# Substitutions in a minibinder against a Streptomyces protein

The target is a peptidoglycan binding-like domain-containing protein from Streptomyces.

Target sequence: MKLKRTLASLGAVAALTLGALTTGTATAGAAMPNCSGYAKYLDRAGYYVNIPTDGQQGSNFCAMRRGASGEQVRSLQETLWQCYGQRIDSDGQFGPATETALKRVQSALNLSADGVYGPQTRDALKWNWNLWTTGGHRCLRLTEAPGPLS

Starting binder sequence: SIEEAIKIGKEELEEVIKEIEEAKSEKEAKELAKEGLEILFAILENMEKLKKGGKPVKIVITIDEEPNSTPEEIMKKLSPEQVLEILKLFAKII

Predicted starting complex, target first:
């Protein structure tokens, strides 16, 4: 069986991030693109989390603040609620309650408590990973996702 | 349709899993594992398109504390057997 599969019609459109890798010294988010989209991150234990990205390039090197909206905001709100006890609505609207909750969590993580989500906050957060099936979530930093299978 | 593409993709994923299990050489297993990842990513992207009204959504798999977003990058870090475990996991849950 060596038939060339006709993949279900898809160009694997690889996200082209050519040459835009600046080393991660950008700690202030004011000059970064807005997080207008997300990528679905999967771990090797069957969990996922939607991580904010620059929707045009798909890079997770982006910032968002009060006034942002979308699934990337909702994912942050779920994390603040489920992993940090911040009782806010996960409505996908980055409003004053979300800003206040983020400042509290940033302070607890020893970050600048500016209420602006950016790469430093992304890496410091324990994100709310969701089980694809039912019932499960867990709070892990992106660098803490499960290592090798078996 | 997108729904039809997802159905076909799931069938192809099951087929490639069997082919990896039956592979006769390391080279064959690596080629099939990469193909399996391509199929899986296409399924996941199509499932997200149903939710997002047709916009592409990037899929990223975390490996050894680093995100890896393409089948090519994943094949540099995982053996065909490790990729097979990933494919089987997702075939069961999607």
């Amino acid at each position: 069986m060596k038939l060339k599969r006709t993949l279900a019609s898809l160009g694997a459109v690889a996200a082209l991030t050519l040459g835009a890798l600046t080393t991660g010294t950008a700690t202030a988010g004011a000059a970064m693109p807005n997080c207008s989209g997300y990528a679905k991150y999967l771990d090797r234990a069957g969990y996922y989390v939607n991580i904010p990205t620059d929707g045009q390039q798909g890079s997770n090197f982006c910032a968002m603040r009060r006034g942002a909206s979308g699934e990337q905001v909702r994912s942050l709100q779920e994390t603040l609620w489920q992993c940090y006890g911040q009782r806010i609505d996960s409505d996908g609207q980055f409003g004053p309650a979300t800003e206040t909750a983020l400042k509290r969590v940033q302070s607890a993580l020893n970050l600048s408590a500016d209420g602006v989500y950016g790469p430093q906050t992304r890496d410091a957060l324990k994100w709310n990973w969701n089980l694809w099936t039912t019932g499960g979530h867990r709070c892990l930093r992106l660098t803490e996702a499960p290592g090798p299978l078996s | 349709s997108i729904e039809e593409a997802i159905k076909i993709g799931k069938e192809e994923l099951e087929e490639v899993i069997k082919e990896i299990e039956e592979a006769k050489s390391e080279k064959e297993a690596k080629e099939l594992a990469k193909e399996g990842l391509e199929i899986l990513f296409a399924i996941l992207e199509n499932m997200e398109k149903l939710k997002k009204g047709g916009k592409p959504v990037k899929i990223v798999i975390t490996i050894d504390e680093e995100p890896n977003s393409t089948p090519e990058e994943i094949m540099k870090k995982l053996s065909p057997e490790q990729v097979l475990e990933i494919l089987k996991l997702f075939a069961k849950i999607i």

Nothing here comes from an experiment: all structures and effects on binding are a model's predictions.

## 1. L89M

What happens with L89M, in the binder's fourth helix?

The variant ranks about the same, so the starting design remains the incumbent. Leucine rests against the target's A45, while the longer, more flexible methionine lies against R44 and G46 on either side of it. One nonpolar contact with this target loop seems about as useful as another.

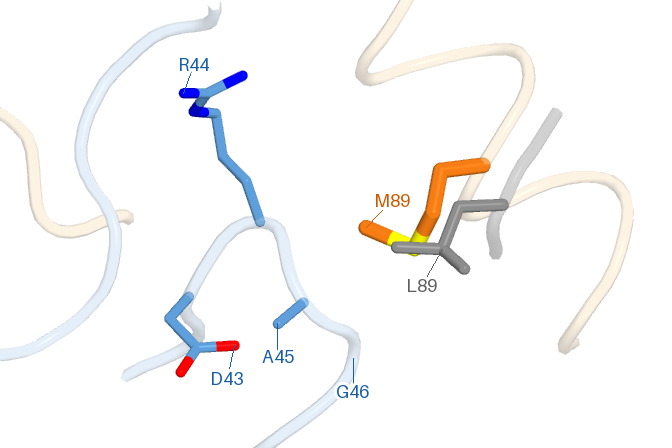
L89M beside target residues D43 to G46, with the old side chain in gray, the new one in orange and the target's residues in blue. The close-ups each come from a single predicted structure, whose polar contacts are dashed; the text goes by what most predictions agree on, which may be fewer bonds.

## 2. E35W

How does the binder fare with E35W in its second helix?

It ranks level with the incumbent, and the substitution is not kept. Glutamate forms a salt bridge with the target's R5, whereas tryptophan finds no lasting partner. Binder V16 also leaves R5, while binder L78 meets target P148. Either these changes offset each other or this salt bridge contributes little.

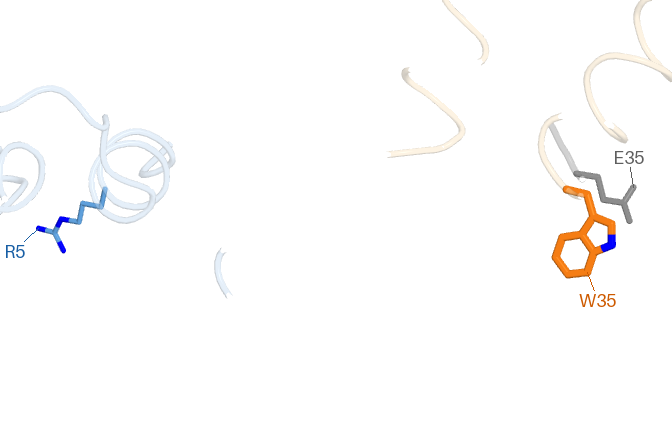
E35W with the target's R5.

## 3. E48L

What does E48L, further along the second helix, do?

The design ranks far worse, and E48 stays. This glutamate hydrogen-bonds to the target's Y38 and lies against K40, forming a salt bridge with it. Leucine can make neither polar interaction, and the model cannot place the variant reliably. The carboxylate probably helps fix the binder against this target strand.

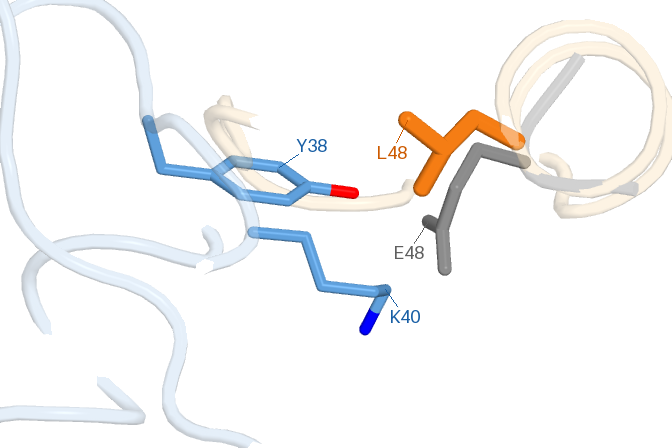
E48L laid onto the earlier design's pose, with target residues Y38 and K40.

## 4. V60Q

Does V60Q, in the binder's first strand, change the ranking?

It ranks worse and is set aside. V60 pairs its backbone with those of target K40 and L42, and its side chain sits against Y41. With glutamine, the binding arrangement becomes uncertain. Valine is nonpolar and branched at the beta carbon, a shape that favors strands, so it plausibly supports this pairing better than flexible, polar glutamine.

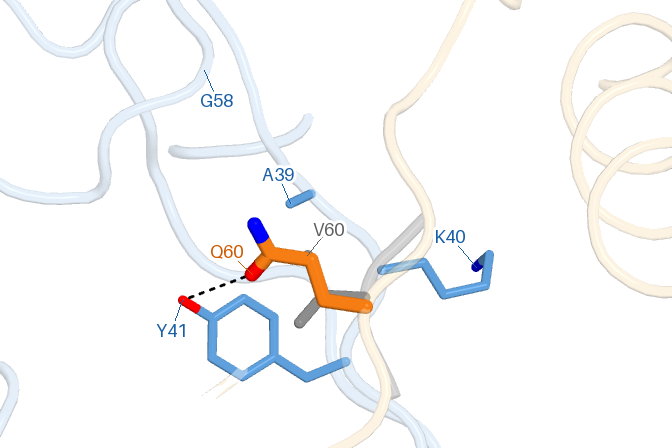
V60Q with target residues A39, K40, Y41 and G58.

## 5. K52N

Where does K52N, in the second helix, leave the design?

It ranks better and becomes the incumbent. Lysine has no persistent contact with the target, and the shorter, neutral asparagine only grazes target Y38. Elsewhere, binder V16 and I59 lose contact with target R5 and L42, respectively. These contacts do not explain the gain.

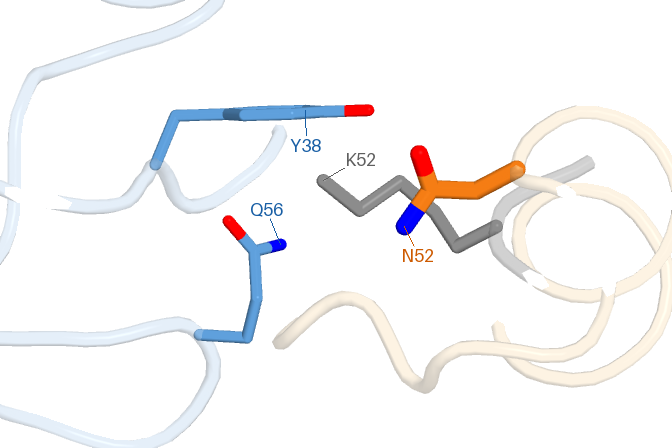
K52N near the target's Y38 and Q56.

## 6. F90Y

What comes of adding a hydroxyl in the fourth helix with F90Y?

This variant ranks better, and Y90 is carried forward alongside N52. Both rings press against the target's L42, but tyrosine also hydrogen-bonds to the backbone of target D43. Adding a polar bond while preserving the hydrophobic contact is a likely reason for the gain. Other contacts move too: binder V57 and I59 meet target A39 and L42, respectively, and binder I93 leaves target T133.

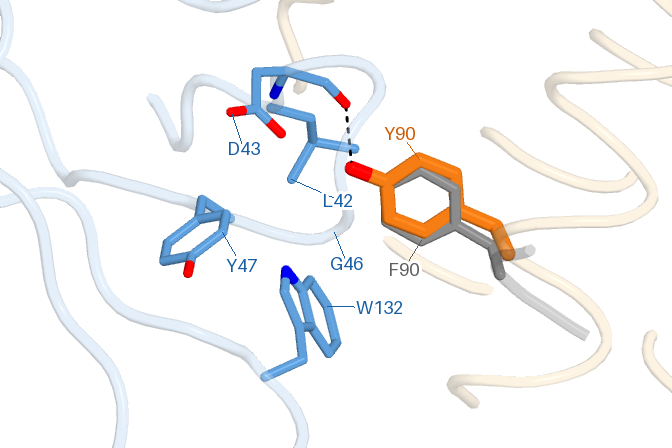
F90Y among target residues L42, D43, G46, Y47 and W132.

## 7. L89Y

How does L89Y, at the neighboring binder position, compare?

It ranks worse than the incumbent, which keeps its leucine. Tyrosine retains the contact with target A45, hydrogen-bonds to its backbone and reaches G46. Meanwhile, binder V57 loses target A39 and binder I59 gains target K40. Since methionine is tolerated here, the rigid ring may be harder to accommodate, at a cost the hydrogen bond does not repay.

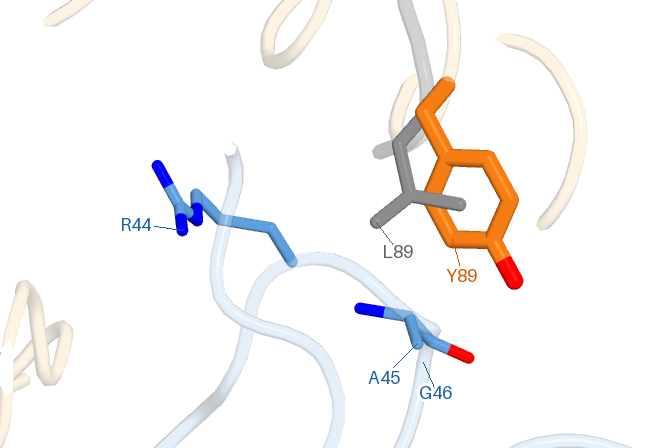
L89Y with target residues R44, A45 and G46.

## 8. M47Q

What is the effect of M47Q, a polar substitution in the second helix?

The ranking is essentially unchanged, and methionine stays. It only brushes the target's W132, and glutamine makes no regular contact at all. Binder I94 also loses W132, while binder I93 regains target T133. Position 47 appears peripheral to the interface.

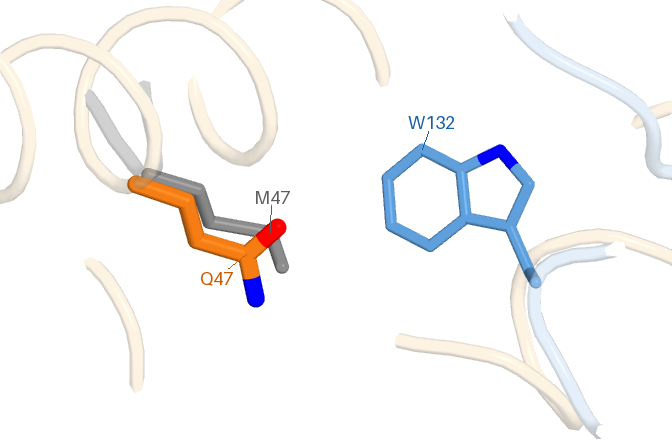
M47Q with the target's W132.

## 9. I86L

Does moving a methyl branch with I86L, in the fourth helix, matter?

The design ranks better, and L86 joins the incumbent. Both isomers lie against the target's R44, whose long side chain offers nonpolar surface below its charged tip. The one contact lost is between binder I59 and target L42. The contacts give no clear reason for the gain, though leucine's greater preference for helices could contribute.

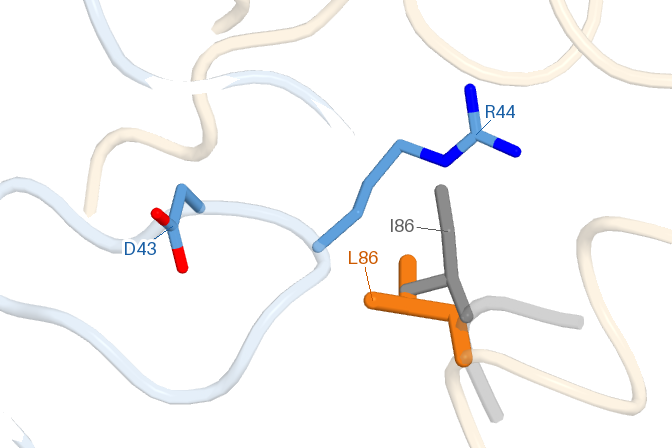
I86L beside target residues D43 and R44.

## 10. V57M

What follows from V57M, in the loop before the binder's first strand?

The variant ranks worse, so valine is retained. Valine nestles against target Y38 and A39, while methionine touches Y38 and K40. Binder E48 gains packing against target Y38, as does binder I59 against target L42. Those additions are apparently not enough, and the longer side chain may fit less well beside A39.

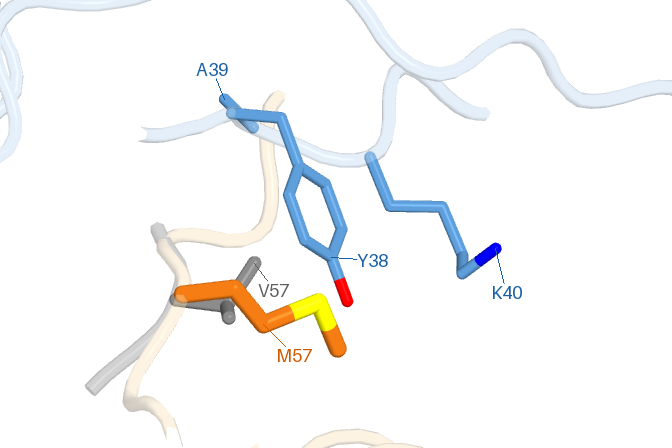
V57M with target residues Y38, A39 and K40.

## 11. V57L

And how does V57L do at the same loop position?

It ranks far worse and is dropped. In place of valine's packing against target Y38 and A39, leucine makes a backbone hydrogen bond with Y38 and lies against target G55 and G58. The binder shifts on the target, with its E48 and I59 gaining the same contacts as in the previous trial. Both larger residues lose A39, which suggests a site suited to compact valine.

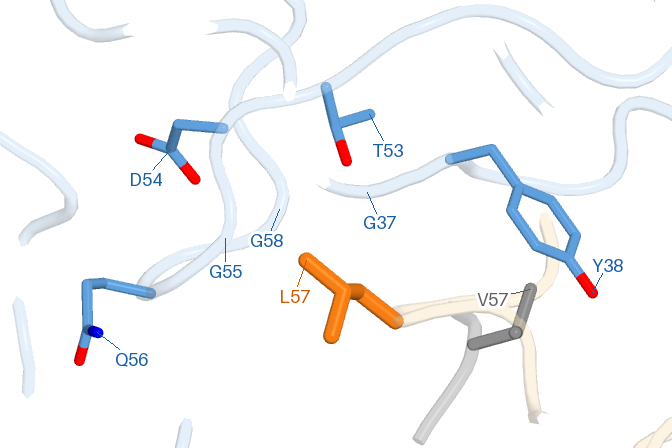
V57L with target residues including Y38, G55, Q56 and G58.

## 12. I59Q

How does the design respond to I59Q in its first strand?

It ranks far worse, and the incumbent stands. Isoleucine makes only glancing contact with target K40 and L42, while glutamine settles against K40, so the contacts alone do not account for the drop. As at position 60, a nonpolar, beta-branched residue may be needed to hold the binder's strand in shape.

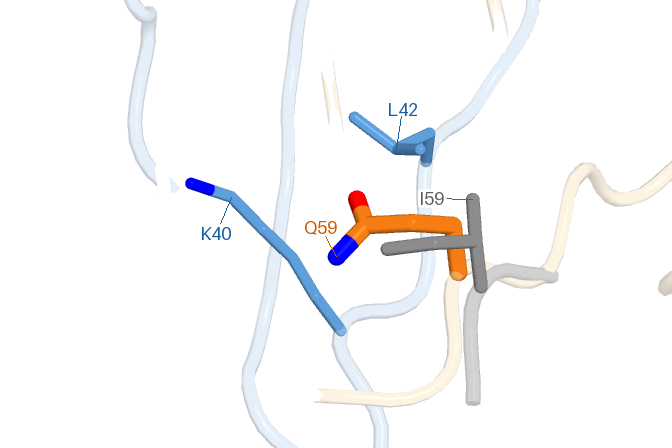
I59Q with the target's K40 and L42.

## 13. D64L

What about D64L, in the loop after that strand?

This substitution ranks far worse and is not adopted. Aspartate is just within reach of target R44, and leucine has no stable target contact. The binder changes position: its K58 hydrogen-bonds to the backbone of target G58, its I59 and I93 meet target L42 and G46, and its V57 leaves target A39. Aspartate may shape the loop or offer a favorable charge near R44.

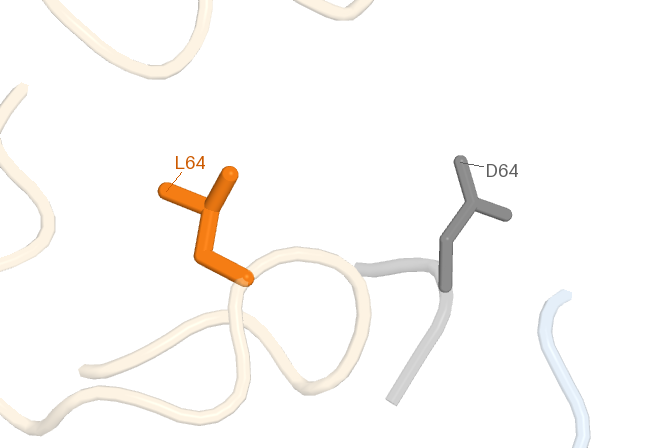
D64L, with the old binder laid onto the new pose and no target residue close enough to be drawn.

## 14. T62F

What does an aromatic ring do in the first strand, with T62F?

The two designs rank about equally, so threonine stays. Both residues pair backbone to backbone with target L42 and touch A145. Phenylalanine gives up threonine's side-chain hydrogen bond to the L42 backbone but reaches target Y41, W129 and L142. The broader hydrophobic contact may roughly balance the lost bond.

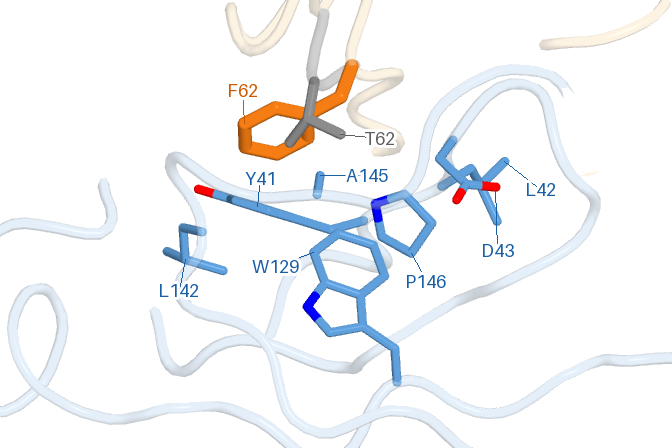
T62F among target residues including Y41, L42, W129, L142 and A145.

## 15. E48K

How does reversing a charge in the second helix with E48K turn out?

The variant ranks far worse and is discarded. Glutamate's hydrogen bond to target Y38 and salt bridge to K40 give way to a complex with no dependable arrangement. Lysine would put a positive charge beside K40, but neutral leucine also fares badly, so loss of the carboxylate is the likelier common cause.

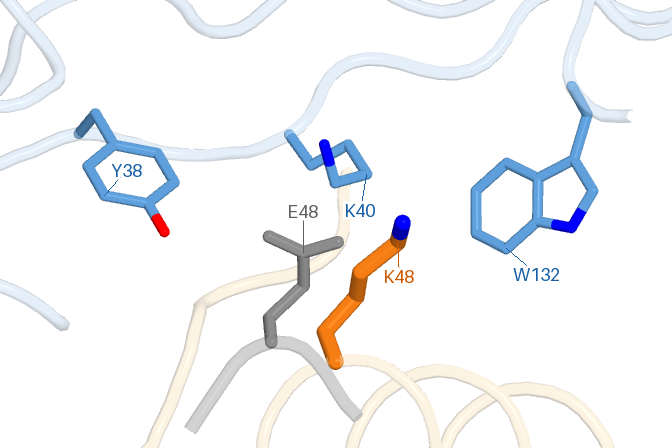
E48K with target residues Y38, K40 and W132.

## 16. E65G

What happens when E65G removes a side chain from the loop after the first strand?

The design ranks better and takes over as the incumbent. Glutamate lies against target T143 and E144, whereas glycine only skims L142, T143 and A145. Binder T62 also gains contact with target Y41. Removing a negative charge beside E144 may relieve repulsion, and glycine's flexibility could help the strand settle.

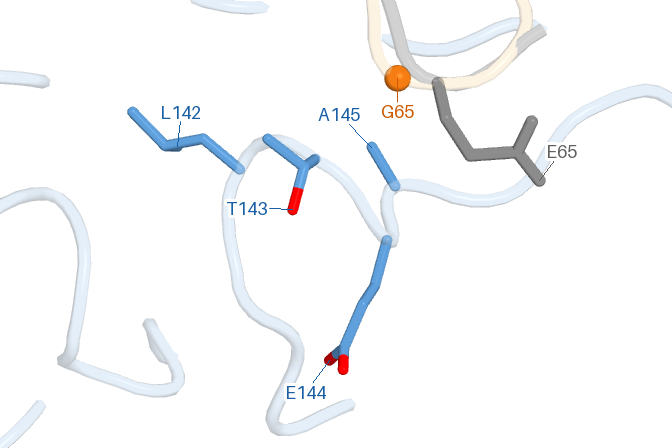
E65G beside target residues L142 to A145.

## 17. E12T

Does E12T, in the binder's first helix, make a difference?

The ranking hardly moves, and the incumbent is unchanged. Glutamate leans on the target's R5, a contact the shorter threonine does not maintain. Together with E35W, this suggests that individual contacts with R5 are dispensable.

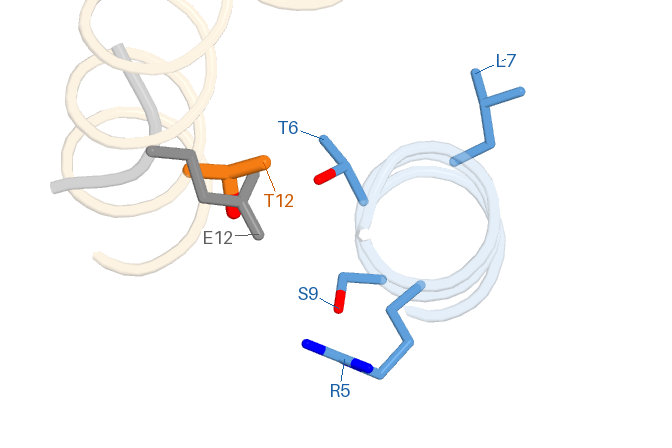
E12T with target residues R5, T6, L7 and S9.

## 18. V60I

Where does V60I, in the first strand, place the design?

It ranks on a par with the incumbent, which keeps valine. Isoleucine preserves the backbone pairing with target K40 and L42 and the contact with Y41, while binder K58 trades target A39 for target G58. Set against V60Q, this supports a preference for nonpolar, beta-branched residues here.

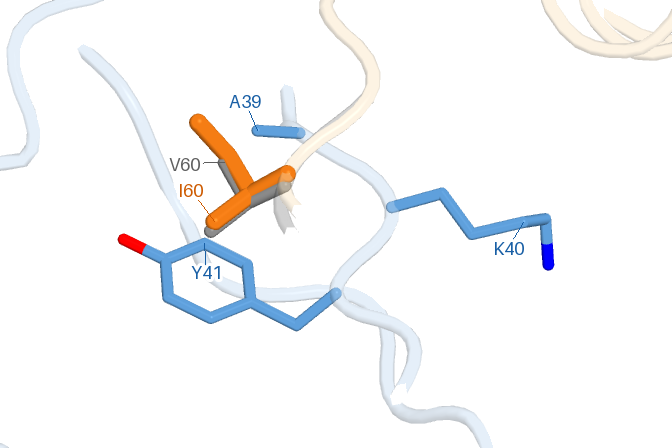
V60I with target residues A39, K40 and Y41.

## The best design and what the target wants

The best design carries K52N+E65G+I86L+F90Y. It ranks far better than the start, and its interface is predicted with confidence.

Its sequence: SIEEAIKIGKEELEEVIKEIEEAKSEKEAKELAKEGLEILFAILENMEKLKNGGKPVKIVITIDGEPNSTPEEIMKKLSPEQVLELLKLYAKII

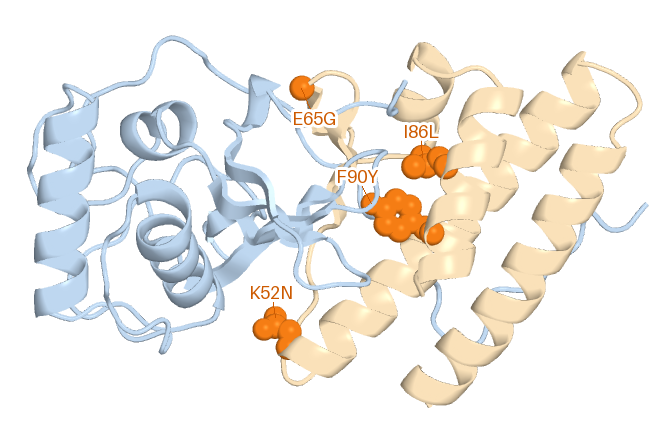
The whole final complex, with the target in pale blue, the binder in pale orange and the side chains that differ from the start as orange spheres.

The predictions favor a binder whose K58, V60 and T62 pair through their backbones with the target strand at K40 and L42. Around this pairing, they prefer compact valine at binder position 57, isoleucine at 59, valine or isoleucine at 60, and glutamate at 48 to engage target Y38 and K40.

The binder's fourth helix covers target L42 to A45 and, through I93, target W132. Here the predictions favor leucine at 86, leucine or methionine at 89, and tyrosine at 90, which combines packing with a hydrogen bond to the target backbone. They also prefer aspartate at 64, glycine at 65 and asparagine at 52, although each has little direct contact. Binder positions 12, 35, 47 and 62 tolerate the substitutions tried.

The changes to avoid, by these predictions, are losing the carboxylate at 48 or 64, placing glutamine at 59 or 60, enlarging 57, and putting tyrosine at 89, even where the new residue adds contacts.